# Side-chain replacements in a minibinder against a phage baseplate assembly protein

The target was a phage baseplate assembly protein from Gammaproteobacteria.

Target sequence: MSSASGAAVEGESHLKQSIEDILLTPVGSRLMRREYGSALFSLLDQPDNEVTRLRLISAAVIALWKWEPRITPTQITFESVAQGARTMTISAQRSDSLSAITTDITI

Starting binder sequence: NDAEPDFDLMAAAIADLALNPGDDPDEEEILGRNFRRFSDEEFDEIVRRAREILRRLGISEREIRRAIRRARRIRRRAKQ

The two are predicted to dock like this:
Amino acid sequence: MSSASGAAVEGESHLKQSIEDILLTPVGSRLMRREYGSALFSLLDQPDNEVTRLRLISAAVIALWKWEPRITPTQITFESVAQGARTMTISAQRSDSLSAITTDITI
Amino acid sequence: NDAEPDFDLMAAAIADLALNPGDDPDEEEILGRNFRRFSDEEFDEIVRRAREILRRLGISEREIRRAIRRARRIRRRAKQ
Repeated sequence: MSSASGAAVEGESHLKQSIEDILLTPVGSRLMRREYGSALFSLLDQPDNEVTRLRLISAAVIALWKWEPRITPTQITFESVAQGARTMTISAQRSDSLSAITTDITI
Repeated sequence: NDAEPDFDLMAAAIADLALNPGDDPDEEEILGRNFRRFSDEEFDEIVRRAREILRRLGISEREIRRAIRRARRIRRRAKQ
């Protein structure tokens, strides 16, 4: 029972948390839902080149199509940051409205 | 030809079929559900973008044709 904490995760904030959770949860890492998550982690050790970026985009969009039906992803981009970290920016349109959401995830 | 951001994501997914030729039925089902949302004309444009990506990456025309045939088969099954 988590009545009080549920009120803090609502609407857009809840969707951004779901997107982040899906993309940052390695497939097979949940005991009760082993298919949940994304294949991004198997790609993170590969060189930062166009082939790897294409594979990362595909893995991310497939995971979101599978696990977050309340959005339709519209754009996924990457920017390299210091020391091999990458910022993934996800833009999506909410299925229940015309509003767009954008969220950043460091990977 | 006004490029929609969705078209670029779809083109990337099709291009990845050439780079990752595994046969995962769950992935194909998800791809098919999303591919069928587009008209034939829209899907042809998405395929054209996927070809351009793969040519830029140096993928052979034979492998490009194979990936595109697979993408069209996936979409065709999802429309049935």

All structures and binding outcomes here came from prediction, and none was measured.

## Design 1: L19Y

L19Y was evaluated for its effect on binding, and the prediction was favorable. In the binder's first helix, Leu19 had touched only target Leu54. Tyrosine kept that contact and also reached target Val51 and Arg55, so the larger ring probably helped by covering more of the target helix. The replacement was carried forward.

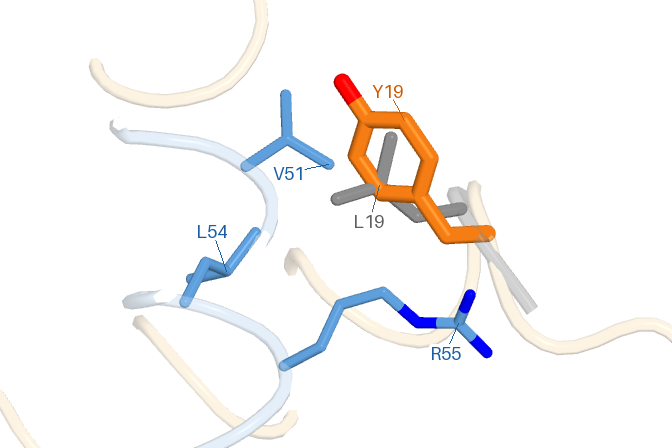
L19Y, with the old side chain in gray, the new one in orange, and target Val51, Leu54 and Arg55 in blue. In every panel, a dashed line is a polar contact in that particular model; the description keeps to bonds found in a majority of the models.

## Design 2: D6R

After D6R, predicted affinity was about level with the best design so far. Binder Asp6, in the loop before the first helix, made a backbone-to-backbone hydrogen bond with target Thr74. Arginine preserved this bond, which may explain why reversing the charge mattered little. Asp6 was retained.

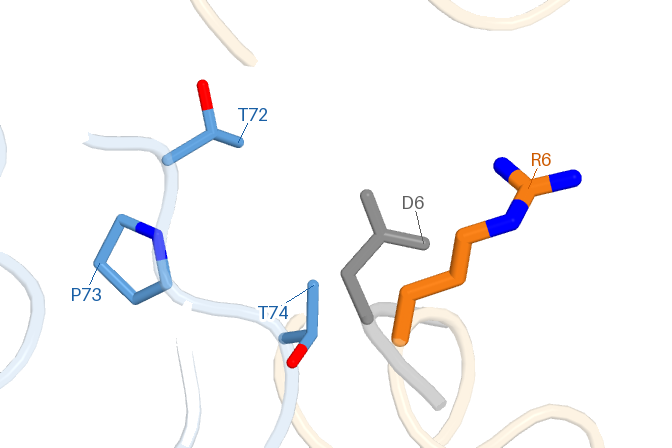
D6R beside target Thr72, Pro73 and Thr74.

## Design 3: N34Y

The modelled interaction of the N34Y variant lost strength against the best design so far. Asn34, in the binder's second helix, both rested against target Trp65 and hydrogen-bonded to it. Tyrosine stayed in contact but gave up the bond, the likely cost, and was not kept.

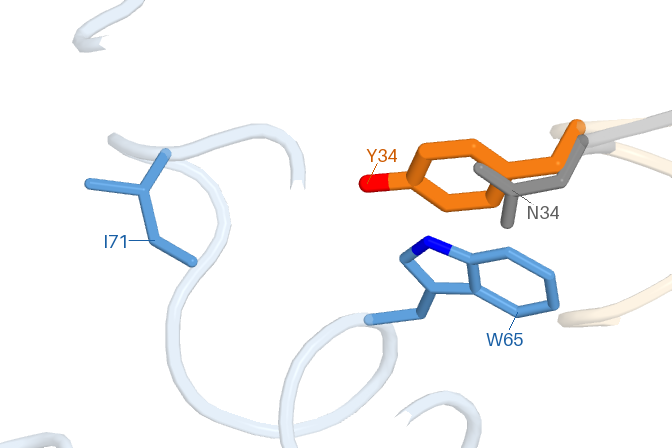
N34Y with target Trp65 and Ile71.

## Design 4: D16T

With D16T, the binder was expected to bind far less tightly. Asp16, in its first helix, formed a salt bridge with target Arg55 and a hydrogen bond to target Ser58. Uncharged threonine touched both residues but made neither bond, suggesting that contact alone was insufficient. Asp16 stayed.

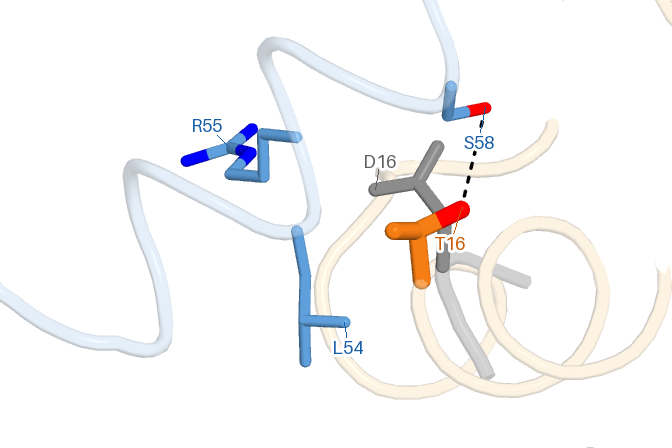
D16T facing target Leu54, Arg55 and Ser58.

## Design 5: D16Q

D16Q, placed in the best design so far, shifted predicted binding sharply for the worse. Glutamine, longer than aspartate and neutral, touched target Ser58 but lost the hydrogen bond to it and all contact with target Arg55. A new bond from the backbone of binder Ala12 to that serine apparently could not compensate, and the replacement was dropped.

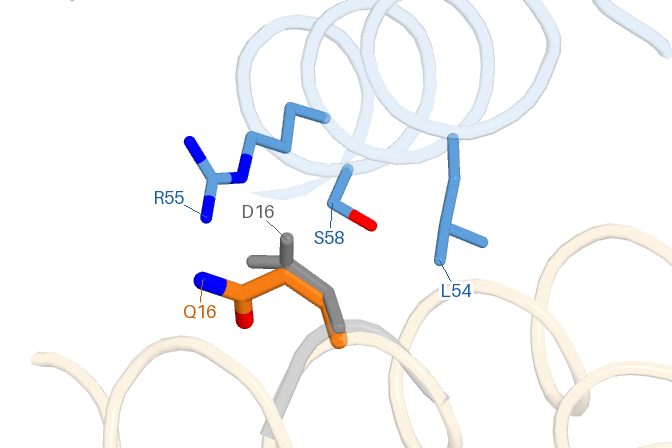
D16Q facing target Leu54, Arg55 and Ser58.

## Design 6: A12L

For A12L, the predicted outcome was a loss of affinity. Ala12, in the binder's first helix, only grazed target Leu54, Ile57 and Ser58. Leucine settled against the first two, but binder Ala15 and Tyr19 lost contact with target Leu54 while binder Asp16 gained it. The added bulk seemed to disturb the neighbors' fit, so alanine stayed.

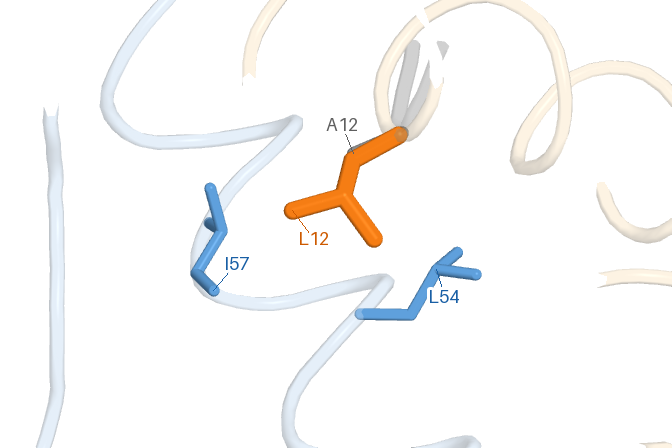
A12L beside target Leu54 and Ile57.

## Design 7: P5A

P5A was assessed, and its predicted effect on binding was neutral. Binder Pro5, in the opening loop, had leaned on target Thr74, whereas alanine merely brushed target Thr74 and Gln75. The proline's contact therefore appeared to contribute little. The replacement was not adopted.

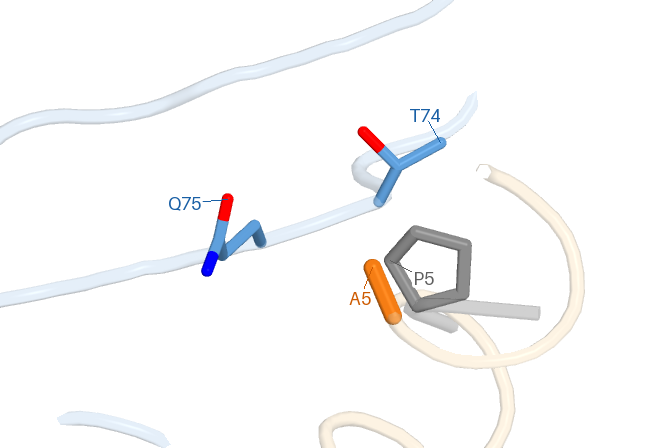
P5A near target Thr74 and Gln75.

## Design 8: N34S

After N34S, the binder showed a loss in predicted affinity relative to the best design so far. Serine still touched target Trp65 but lacked asparagine's hydrogen bond to it. Although polar, it may have been too short to make that bond, and it was set aside.

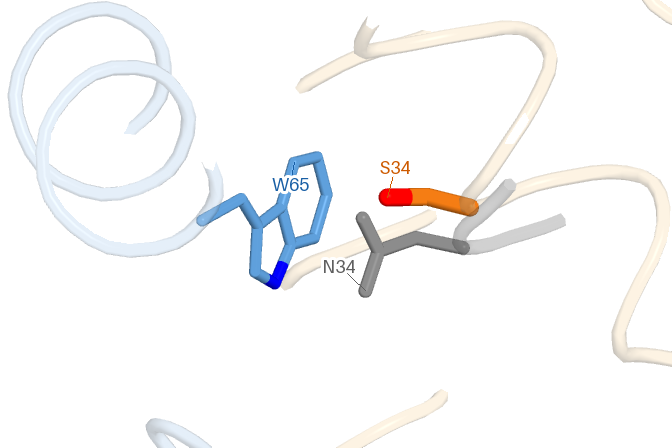
N34S beside target Trp65.

## Design 9: L9R

The computed interaction of the L9R variant was far weaker than that of the best design so far. Leu9, in the binder's first helix, lay along the target strand from Pro73 to Ile76. With arginine, the binder could not be placed reliably, leaving no contacts to interpret. A long, charged side chain plausibly did not fit there, and it was rejected.

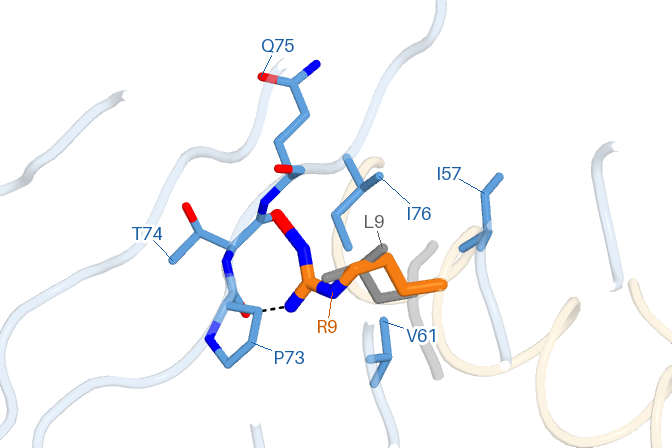
L9R with target Ile57, Val61 and Pro73 through Ile76.

## Design 10: L9W

With L9W, the binder was expected to bind much less tightly. Leucine's contacts with the target strand gave way to an uncertain binding arrangement. Since tryptophan is large but uncharged, size seemed a likely problem shared with arginine. It too was rejected.

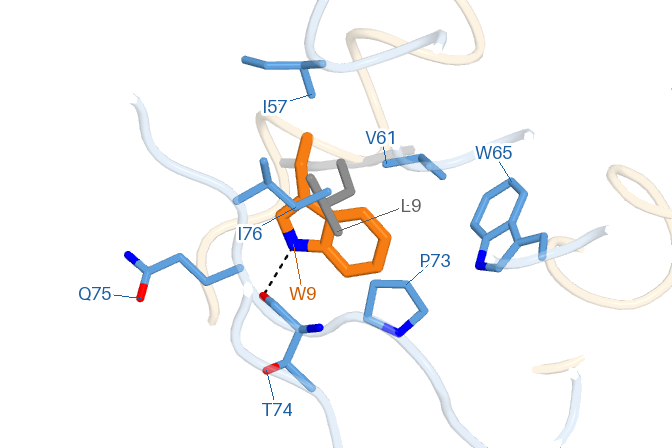
L9W with target Ile57, Val61, Trp65 and Pro73 through Ile76.

## Design 11: D6Y

D6Y left predicted binding about where it was. Tyrosine kept the backbone hydrogen bond with target Thr74 and added contact with target Thr72 and Pro73, while binder Leu9 lost touch with target Gln75. These changes may have offset each other, and Asp6 remained.

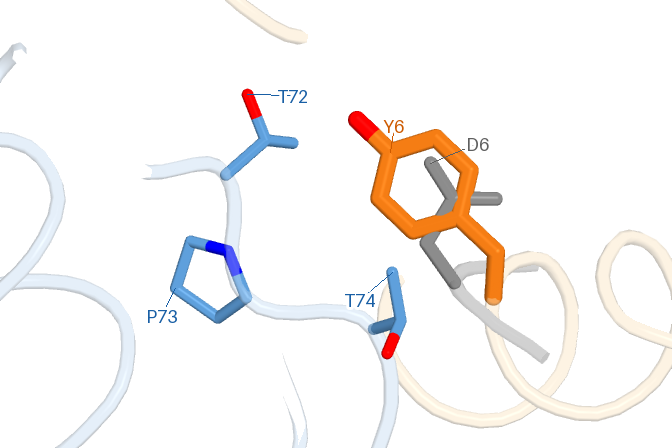
D6Y beside target Thr72, Pro73 and Thr74.

## Design 12: D16M

For D16M, the prediction was a large loss of affinity. Methionine lay across target Leu54, Arg55 and Ser58 without aspartate's salt bridge or hydrogen bond, and binder Tyr19 lost contact with target Arg55. As with threonine and glutamine, the missing carboxylate was the probable cause. Methionine was discarded.

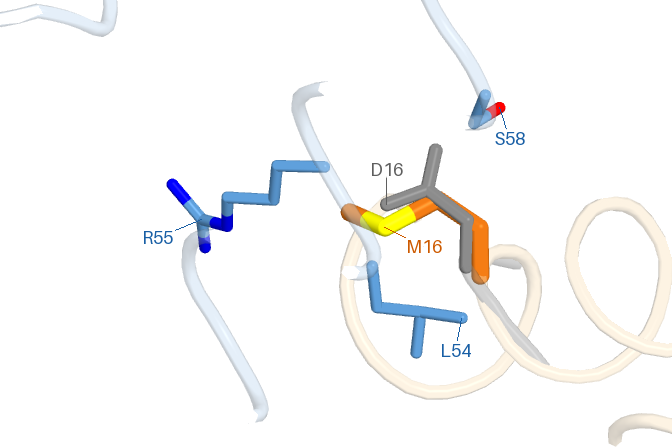
D16M facing target Leu54, Arg55 and Ser58.

## Design 13: A12V

A12V was evaluated, and the predicted effect was neutral. Valine made fuller contact with target Leu54, Ile57 and Ser58, which alanine had only skimmed. It seemed small enough to spare the neighboring contacts that leucine had disturbed, but it brought no advantage and was not kept.

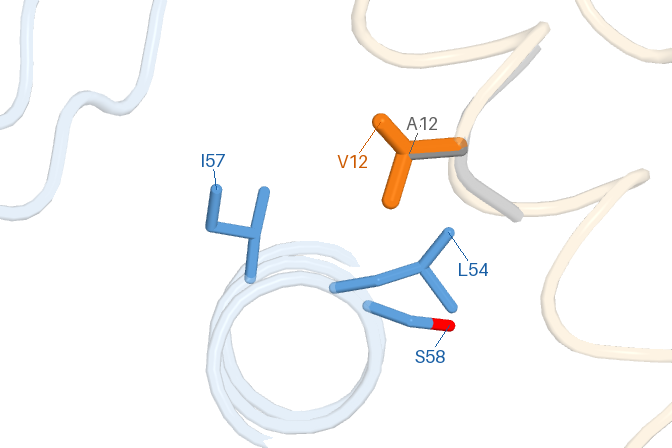
A12V with target Leu54, Ile57 and Ser58.

## Design 14: L9T

After L9T, the binder showed a gain in predicted affinity over the best design so far. Threonine gave up leucine's contacts with target Pro73 and Thr74, kept those with Gln75 and Ile76, and hydrogen-bonded to the backbone of target Ile76. Binder Asp6, Met10 and Ala12 also gained contact with target Gln75, Thr74 and Leu54, respectively.

A strand can expose backbone groups that a hydroxyl can bond to and leucine cannot. That bond, along with the closer seating allowed by a smaller side chain, probably explained the gain. L9T was carried forward alongside L19Y.

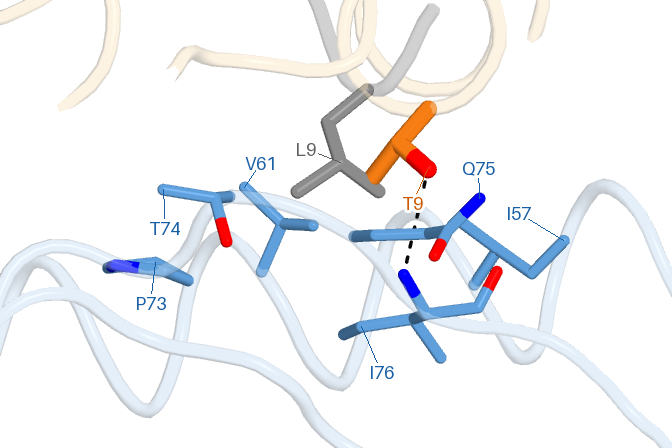
L9T with target Ile57, Val61 and Pro73 through Ile76.

## Design 15: D6Q

The modelled interaction of the D6Q variant lost strength against the best design so far. Glutamine touched target Thr72, but the backbone bond to target Thr74 and the contact with Gln75 were gone. Binder Thr9 switched its hydrogen bond from the backbone of target Ile76 to that of Pro73, suggesting a slip along the strand. Arginine and tyrosine, tested with binder Leu9 still present, had both preserved the loop's backbone bond. Asp6 was kept.

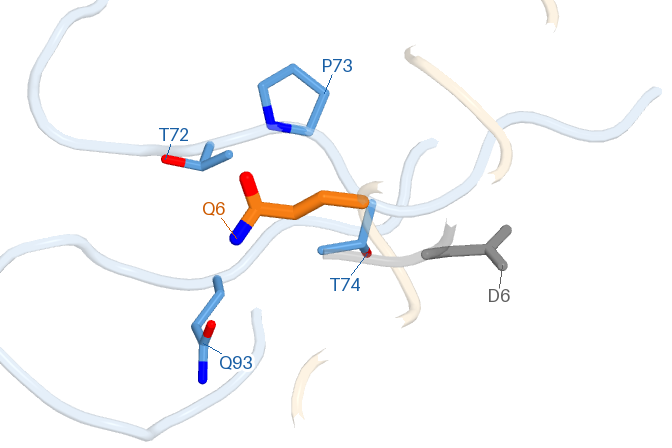
D6Q, with the old binder laid onto the new pose, near target Thr72, Pro73, Thr74 and Gln93.

## Design 16: A12I

With A12I, the binder was expected to bind less tightly. Alanine by now sat against target Leu54 and Ile57, and isoleucine added Ser58. However, binder Asp6 and Thr9 lost contact with target Gln75, as did binder Met10 with target Thr74. The bulkier residue may have eased the first helix away from the strand, and it was dropped.

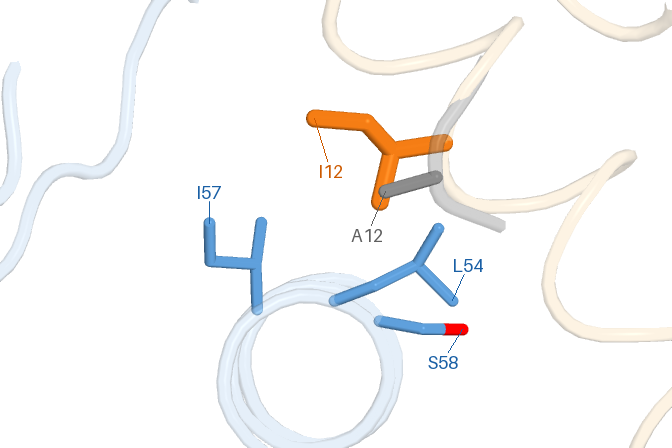
A12I with target Leu54, Ile57 and Ser58.

## Design 17: N34I

N34I, placed in the best design so far, shifted predicted binding very unfavorably. Isoleucine touched target Trp65 but, like tyrosine and serine, lost the hydrogen bond. Binder Met10 and Leu31 also came away from that tryptophan, although binder Arg37 reached it. This wider rearrangement may have deepened the loss. Asn34 stayed.

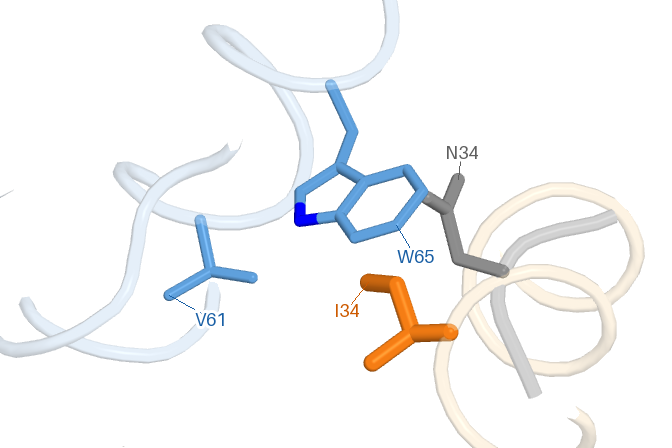
N34I beside target Val61 and Trp65.

## Design 18: I30E

For I30E, the predicted outcome was a steep fall in affinity. Ile30, in the binder's second helix, rested against target Trp65 and Lys66. Glutamate kept only the lysine contact and formed no salt bridge with it. Losing nonpolar cover on the tryptophan probably outweighed a new hydrogen bond from binder Arg37 to target Thr72. Ile30 was retained.

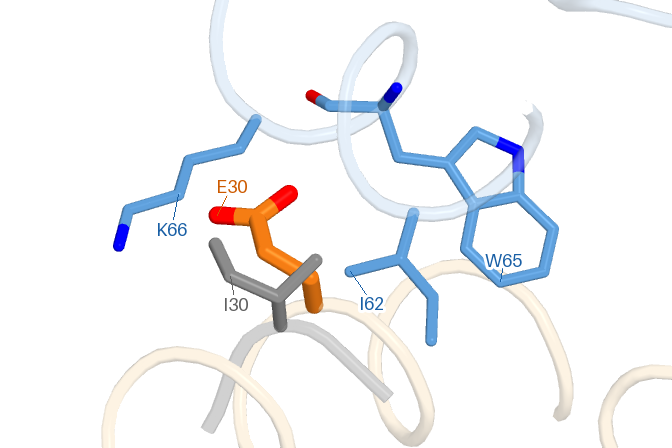
I30E with target Ile62, Trp65 and Lys66.

## Design 19: P5H

P5H was evaluated, and the prediction was strongly unfavorable. Binder Pro5 now only brushed target Thr74, and histidine found no consistent partner. Binder Met10, Ala12 and Asp16 lost packing against target Thr74, Leu54 and Arg55, respectively. The local contacts did not explain so large a loss, particularly as alanine had been tolerated earlier. Proline stayed.

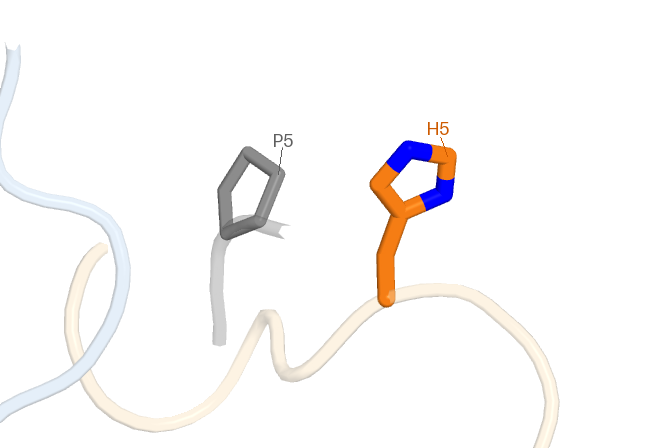
P5H, with the old binder laid onto the new pose and no target residue near enough to draw.

## The best design and what the target favored

Design 14, carrying L19Y and L9T, was the best overall. It had a confidently modelled interface and was predicted to bind better than the starting binder.

Final binder sequence: NDAEPDFDTMAAAIADLAYNPGDDPDEEEILGRNFRRFSDEEFDEIVRRAREILRRLGISEREIRRAIRRARRIRRRAKQ

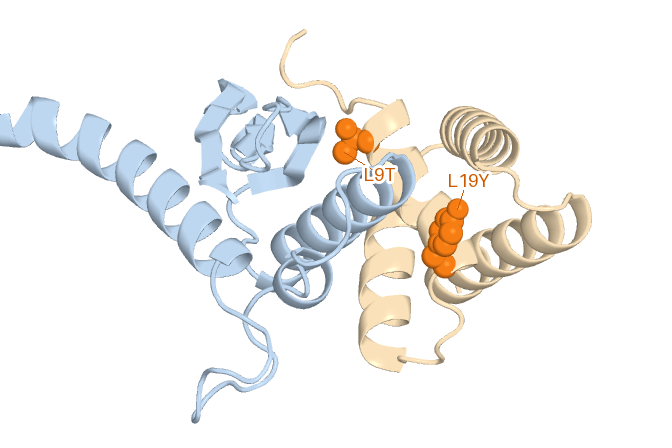
The final complex, with the target in pale blue, the binder in pale orange, and the L9T and L19Y side chains as orange spheres.

Along the target helix, the predictions favored tyrosine at binder position 19, covering target Val51, Leu54 and Arg55, and aspartate at 16, bonding to target Arg55 and Ser58. Around target Trp65, they favored a hydrogen-bonding asparagine at binder position 34 and nonpolar isoleucine at 30. Along the target strand, they favored a small hydroxyl-bearing threonine at binder position 9 and an intact backbone bond from binder position 6 to target Thr74. Binder Ile53, Arg56 and Leu57 also met the target, including a salt bridge to its Glu50, but were not varied.

On the binder, the predictions argued against removing the carboxylate at 16, losing the hydrogen bond at 34, placing large residues at 9, exceeding valine's size at 12, and introducing glutamate at 30 or histidine at 5. Added contact tended to be favored only where the existing polar bonds and neighboring packing survived.